Designing a small helical binder for insulin receptor substrate 1

An arginine stands on a short strand of insulin receptor substrate 1, with a second arginine beside it and a loop and a methionine-bearing helix nearby. This is the site addressed by a 71-residue minibinder, through its first and third helices. All structures and outcomes here are computed predictions, untested by experiment.

The target sequence: KEVWQVILKPKGLGQTKNLIGIYRLCLTSKTISFVKLNSEAAAVVLQLMNIRRCGHSENFFFIEVGRSAVTGPGEFWMQVDDSVVAQNMHETILEAMRAMSDAFR

The starting binder: SEAERRFSVIQEQMAIFAGQIKNPKLRKQFQAATDQMVKDHLALPDRGSSAALDALYDELEATYEKFKAAD

That arginine is the target's Arg52. Each round changes the best design so far and is compared with it, and the residues changed are always the binder's.

With glycine in place of Glu12, proline in place of Ala15 and glutamine in place of Phe17, would binding stay the same? No, it is predicted to fall sharply, and no reliable pose emerges. These first-helix residues had contacted the target's Arg98, Ser101 and Met49. Glycine and proline both tend to destabilize helices, but the three changes cannot be judged separately.

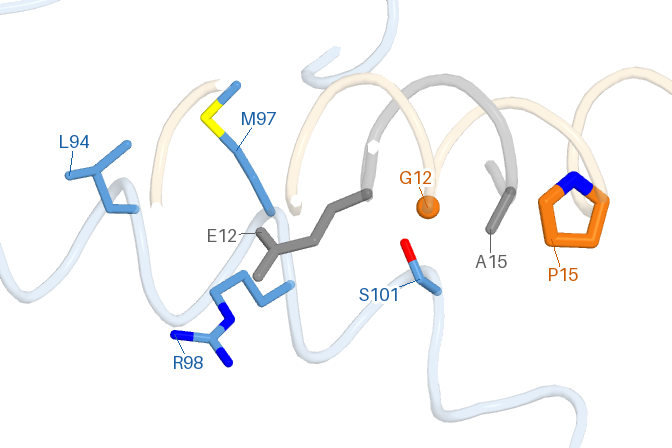
Glycine at 12 and proline at 15 near the target's Arg98 and Ser101, with old side chains gray, new ones orange and target residues blue. Dashes in these pictures mark polar contacts in a single prediction; the text follows the consensus of the predictions, so the two can differ.

Should we worry about arginine in place of Gln13? Yes, predicted binding is much worse. Arginine keeps the hydrogen bond to the backbone of the target's Ile51 but loses the contact with Met97. The binder's Arg5 and Val9 also leave the target's Leu94, suggesting that the longer side chain unsettles the first helix in this setting.

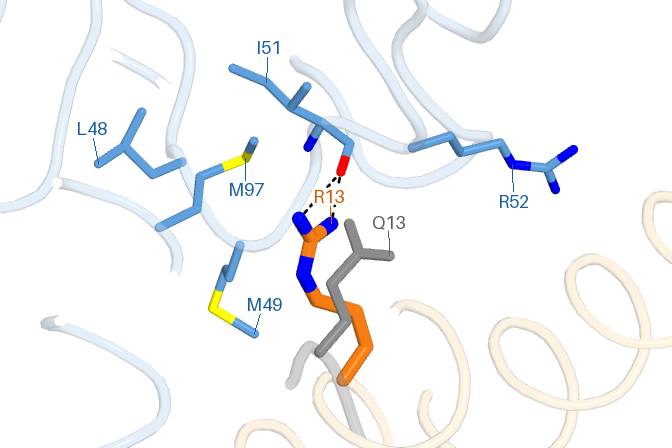
Arginine at 13 near the target's Ile51, Arg52 and Met97.

Does asparagine in place of Tyr57 favor or disfavor binding? The prediction favors it, and this becomes the best design so far. Both third-helix residues rest against the target's Arg52, but with asparagine there, the binder's Glu61 gains a salt bridge to that arginine. Gln13 adds a hydrogen bond to the target's Met49 backbone, and Ile16 reaches its Phe104, though contacts with Leu94 and Met97 are lost. Removing the bulky ring may let both helices settle differently.

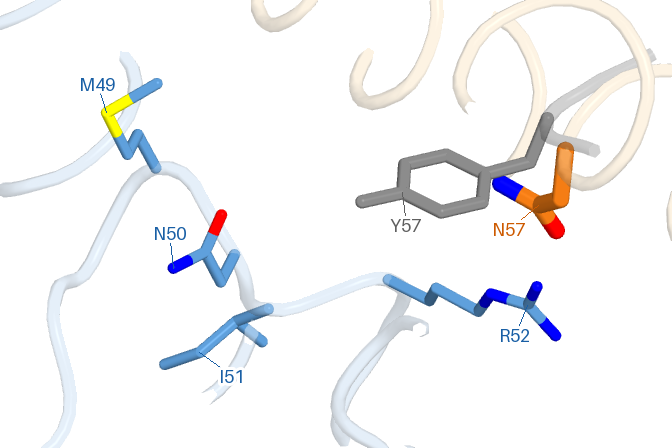
Asparagine at 57 beside the target's Arg52.

If the binder carried methionine in place of Val9, would it bind more strongly? No, it is expected to bind far more weakly. Valine sits against the target's Met97, whereas methionine reaches His56, His90, Glu91 and Leu94. The binder shifts, and its Ile16 and Glu61 lose packing contacts. The longer side chain seems to find new partners at the expense of the overall fit.

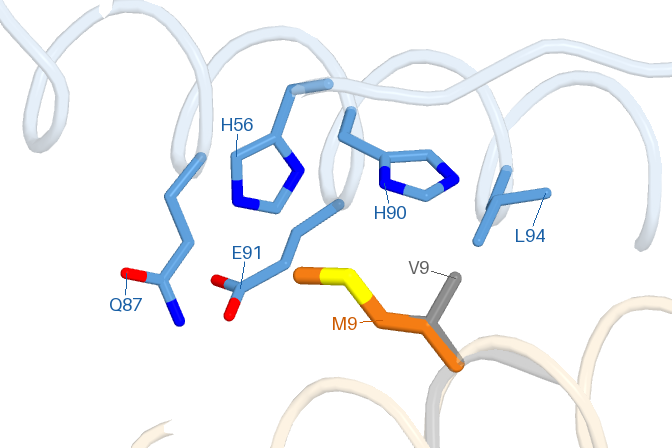
Methionine at 9 near the target's His56, His90, Glu91 and Leu94, with the old binder overlaid on the new pose.

Does glutamine in place of Asn57 improve affinity? No, predicted affinity drops. Glutamine still touches the target's Arg52, but the binder's Glu61 no longer lies against Gly66 in the target's loop. As with tyrosine, a side chain larger than asparagine appears to fit less well.

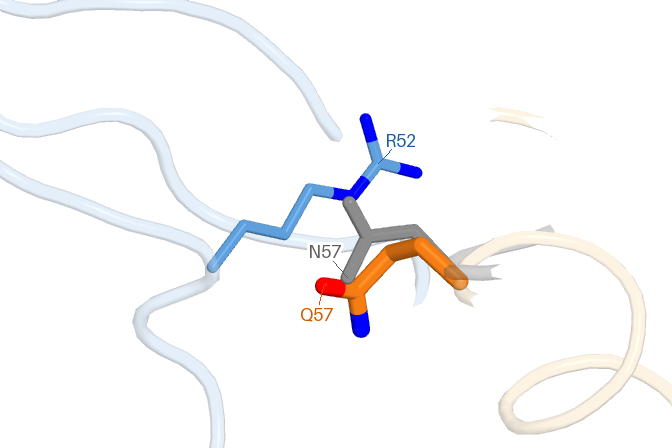
Glutamine at 57 beside the target's Arg52.

With arginine in place of both Glu12 and Ala15, and glutamine in place of Phe17, is binding tighter or looser? Much looser in the prediction, which finds no dependable pose. An acid that paired with the target's Arg98 becomes a positive charge, and the ring that met Met49 is gone. Repulsion is plausible, but this round shares the loss of Phe17 with the first, so the cause is unresolved.

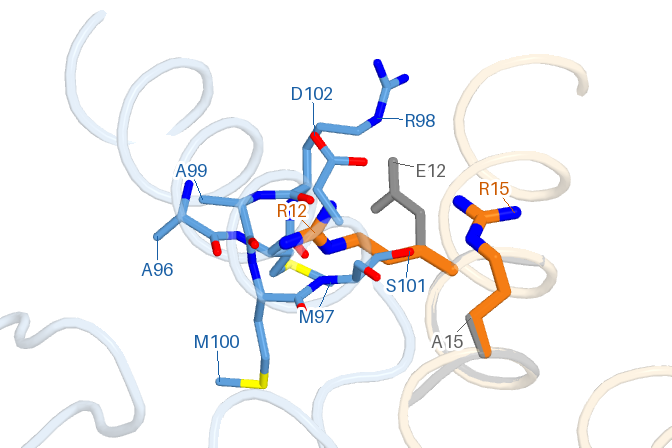
Arginines at 12 and 15 near the target's Arg98 and Ser101, with the variant overlaid on the earlier pose.

Would binding hold steady with glutamate in place of Ala15, methionine in place of Ile16 and phenylalanine in place of His41? Yes, it is predicted to stay about the same, and the changes are not kept. Glu15 lies against the target's Ser101 and Arg105, while Met16 retains isoleucine's partners, Met100, Ser101 and Phe104, and adds Met49. Position 41, on the second helix, has no lasting target contact either way. Extra contacts need not make a better design.

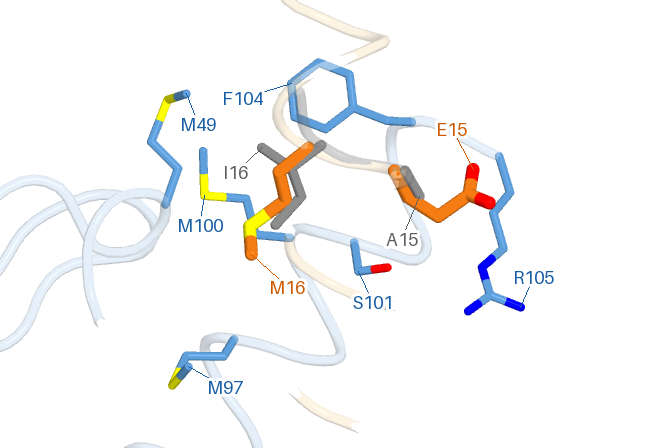
Glutamate at 15 and methionine at 16 near the target's Met49, Ser101, Phe104 and Arg105.

Is there reason to fear leucine in place of both Ile16 and Tyr64, with tyrosine in place of Glu65? Yes, predicted binding worsens greatly, leaving no trustworthy pose. Ile16 had packed against the target's helix, Tyr64 against its Met49, and Glu65 had formed a salt bridge with its Arg67. Altered shape or lost charge could be responsible.

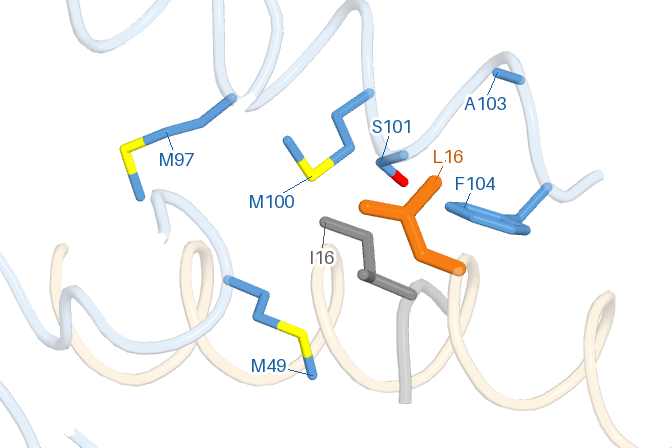
Leucine at 16 near the target's Met100, Ser101 and Phe104, with the variant overlaid on the earlier pose.

Does proline in place of Glu12 help or hinder binding? It hinders it badly, according to the prediction. Proline still touches the target's Ser101, but the packing and salt bridge with Arg98 disappear. It also lacks the backbone hydrogen that a helix needs, so it probably costs both charge pairing and helical regularity.

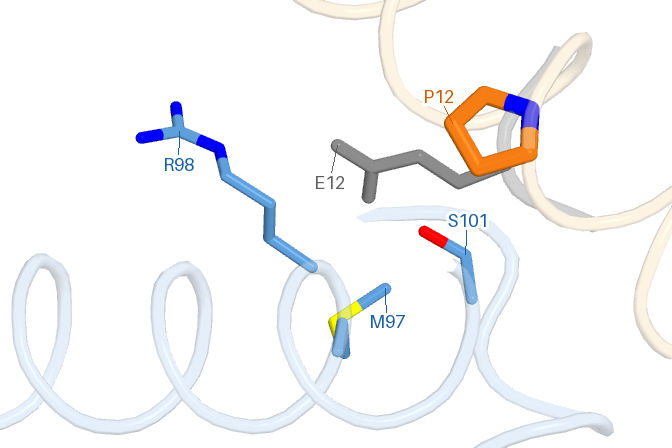
Proline at 12 near the target's Arg98 and Ser101.

Would tyrosine in place of Arg6, phenylalanine in place of Gly19 and alanine in place of Glu65 strengthen binding? No, modelled binding is far weaker, with no convincing pose. Arg6 had lain against the target's Arg53 despite their like charges, and Gly19 had just grazed Phe104. A ring at 19 may crowd that spot, and Ala65 cannot pair with the target's Arg67, but neither effect is isolated.

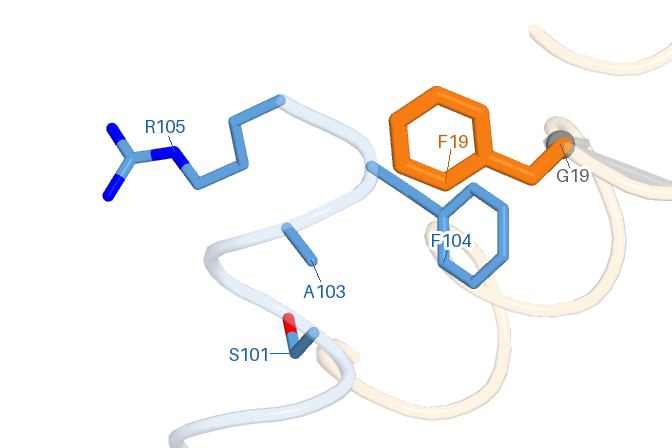
Phenylalanine at 19 near the target's Phe104, with the variant overlaid on the earlier pose.

Does arginine in place of Gln13 improve affinity when the binder has Asn57? Yes, predicted affinity rises, and the change is carried forward. Arginine keeps glutamine's hydrogen bonds to the backbone of the target's Met49 and Ile51, and adds packing against Ile51, Arg52 and Met97, despite the like charge of Arg52. The same change fared very poorly alongside Tyr57, so the smaller asparagine presumably makes room for it.

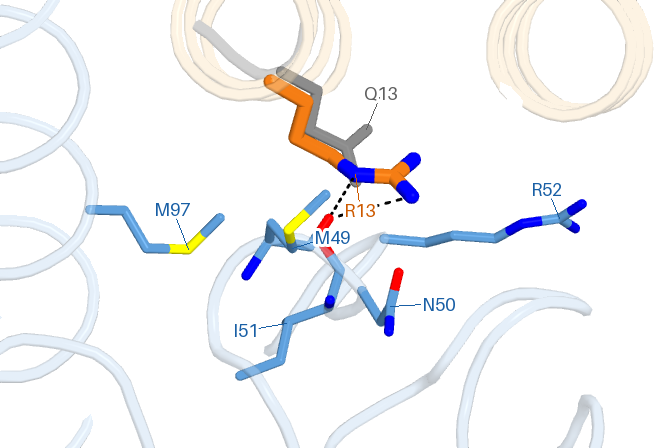
Arginine at 13 near the target's Met49, Ile51, Arg52 and Met97.

With leucine in place of Glu61, does binding tighten or loosen? It is predicted to loosen greatly, and the pose becomes uncertain. This third-helix glutamate forms a salt bridge with the target's Arg52, rests against Gly66 and Arg67, and hydrogen-bonds to the Arg67 backbone. Leucine can supply neither polar interaction, which likely explains the loss.

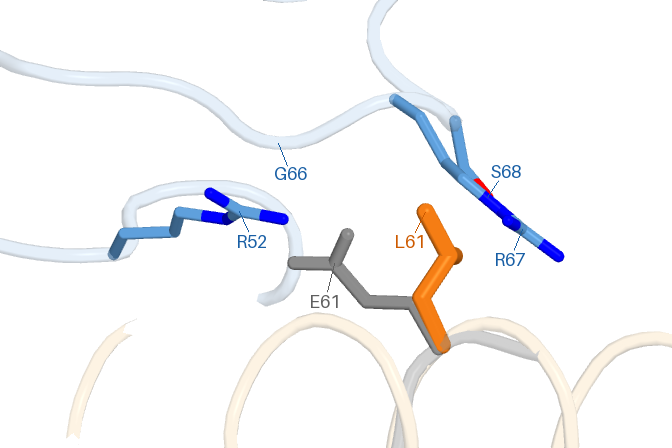
Leucine at 61 near the target's Arg52, Gly66 and Arg67, with the variant overlaid on the earlier pose.

If phenylalanine in place of Asp58 were the only difference, would binding be unchanged? No, a steep decline is predicted, without a reliable pose. Asp58, one turn from Glu61, makes another salt bridge to the target's Arg52. Phenylalanine removes the charge and adds bulk, and either could matter.

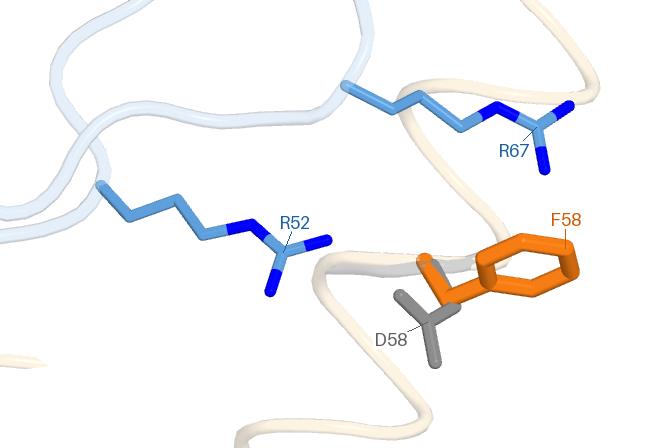
Phenylalanine at 58 near the target's Arg52 and Arg67, with the variant overlaid on the earlier pose.

Could glutamine in place of Ala62 spoil binding? Yes, the computed result is far worse. Alanine, on the third helix, only brushes the target's Arg67, and glutamine makes no consistent target contact. The contacts do not explain so large a drop.

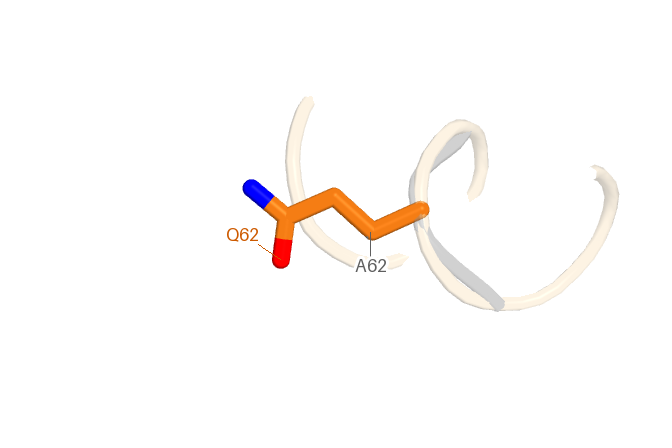
Glutamine at 62, with the old binder overlaid on the new pose and no target residue close enough to draw.

Is serine in place of Asp58 favorable for binding? No, it is predicted to be strongly unfavorable, and no clear pose is found. Serine is small and polar, yet it fares poorly just as phenylalanine does. The likeliest common cause is the missing negative charge opposite the target's Arg52.

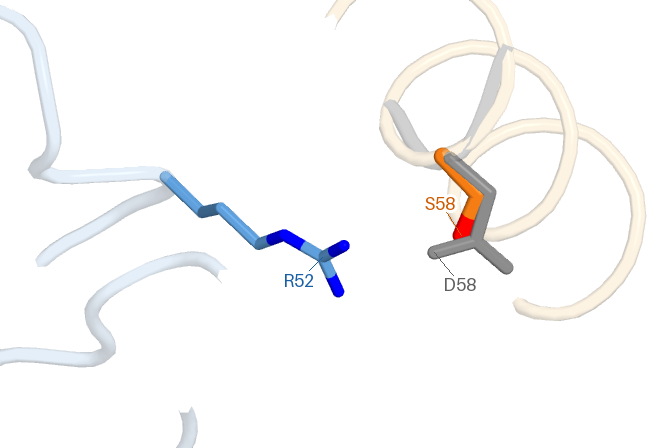
Serine at 58 near the target's Arg52, with the variant overlaid on the earlier pose.

Would the binder hold on more strongly with valine in place of Ala62? No, predicted binding is about the same, so alanine stays. Valine makes only the same glancing contact with the target's Arg67, and its extra bulk seems to add little.

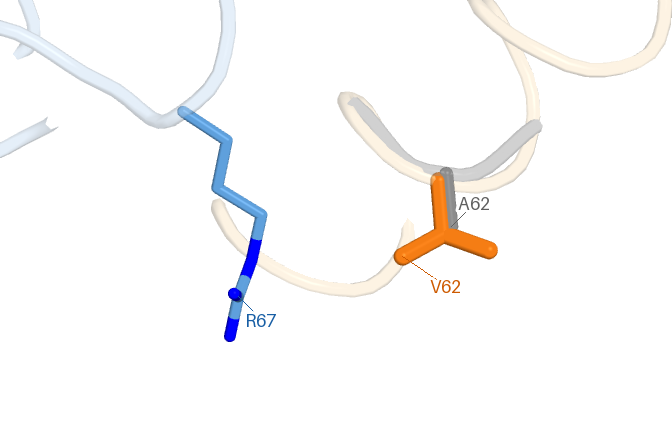
Valine at 62 near the target's Arg67.

Does glycine in place of Ala62 raise affinity? No, computed affinity is roughly steady, and alanine again stays. Glycine also just skims the target's Arg67. Alanine's methyl group therefore looks dispensable, which leaves the glutamine result unexplained.

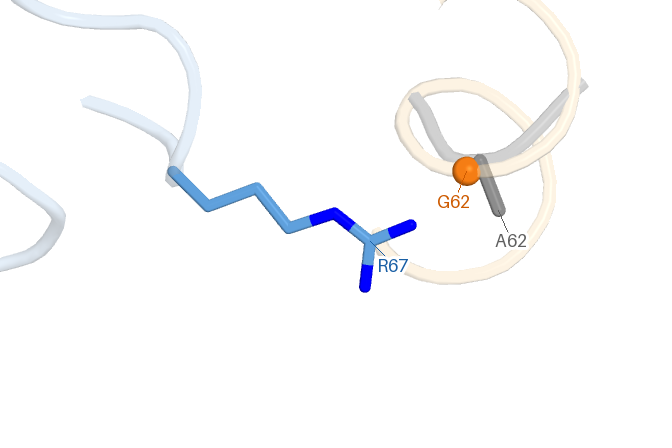
Glycine at 62 near the target's Arg67.

With aspartate in place of Glu12, valine in place of Ala15 and leucine in place of Ala62, is binding tightened or loosened? Tightened, by the look of the prediction, and all three are kept. Asp12 preserves the salt bridge to the target's Arg98, adds one to Arg105 and hydrogen-bonds to Ser101. Val15 packs against Ser101, Phe104 and Arg105, and Leu62 against Arg67, where the alanines made only faint contact. The binder's Ser8 also gains a hydrogen bond to Arg98, and its Asp58 a salt bridge to Arg67. No single change can be given the credit.

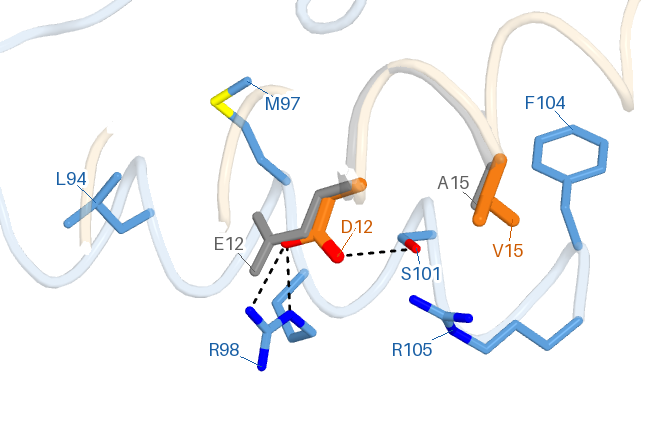
Aspartate at 12 and valine at 15 near the target's Arg98, Ser101, Phe104 and Arg105.

That design is the best overall. It carries Asp12, Arg13, Val15, Asn57 and Leu62, has a confidently modelled interface, and is predicted to bind far better than the starting design.

The final binder: SEAERRFSVIQDRMVIFAGQIKNPKLRKQFQAATDQMVKDHLALPDRGSSAALDALNDELELTYEKFKAAD

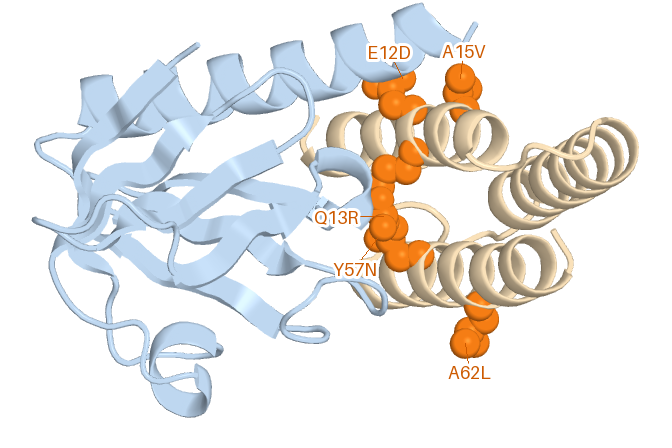
The final complex, with the target pale blue, the binder pale orange and side chains that differ from the start as orange spheres.

For this target, the predictions favor acids facing its arginines. The binder's Asp58 and Glu61 both pair with Arg52 and reach Arg67, and every replacement tried for them does far worse. Position 12 likewise suits an acid, facing Arg98 and, as aspartate, Arg105. A short asparagine at 57 is preferred to tyrosine or glutamine, and with it in place, arginine at 13 can pack along the target's strand while hydrogen-bonding to the backbone.

Around those polar contacts, the predictions favor compact hydrophobic residues at 9, 15 and 16 against the target's Met97, Met100 and Phe104, although 15 and 16 allow some variety. The binder's Phe17 and Tyr64 cover Met49, and were replaced only in combinations that fared poorly. Position 62 accepts glycine, alanine, valine and, in the final combination, leucine. The things to avoid are stripping away the acids, putting proline in the first helix, lengthening Val9 to methionine and placing glutamine at 62.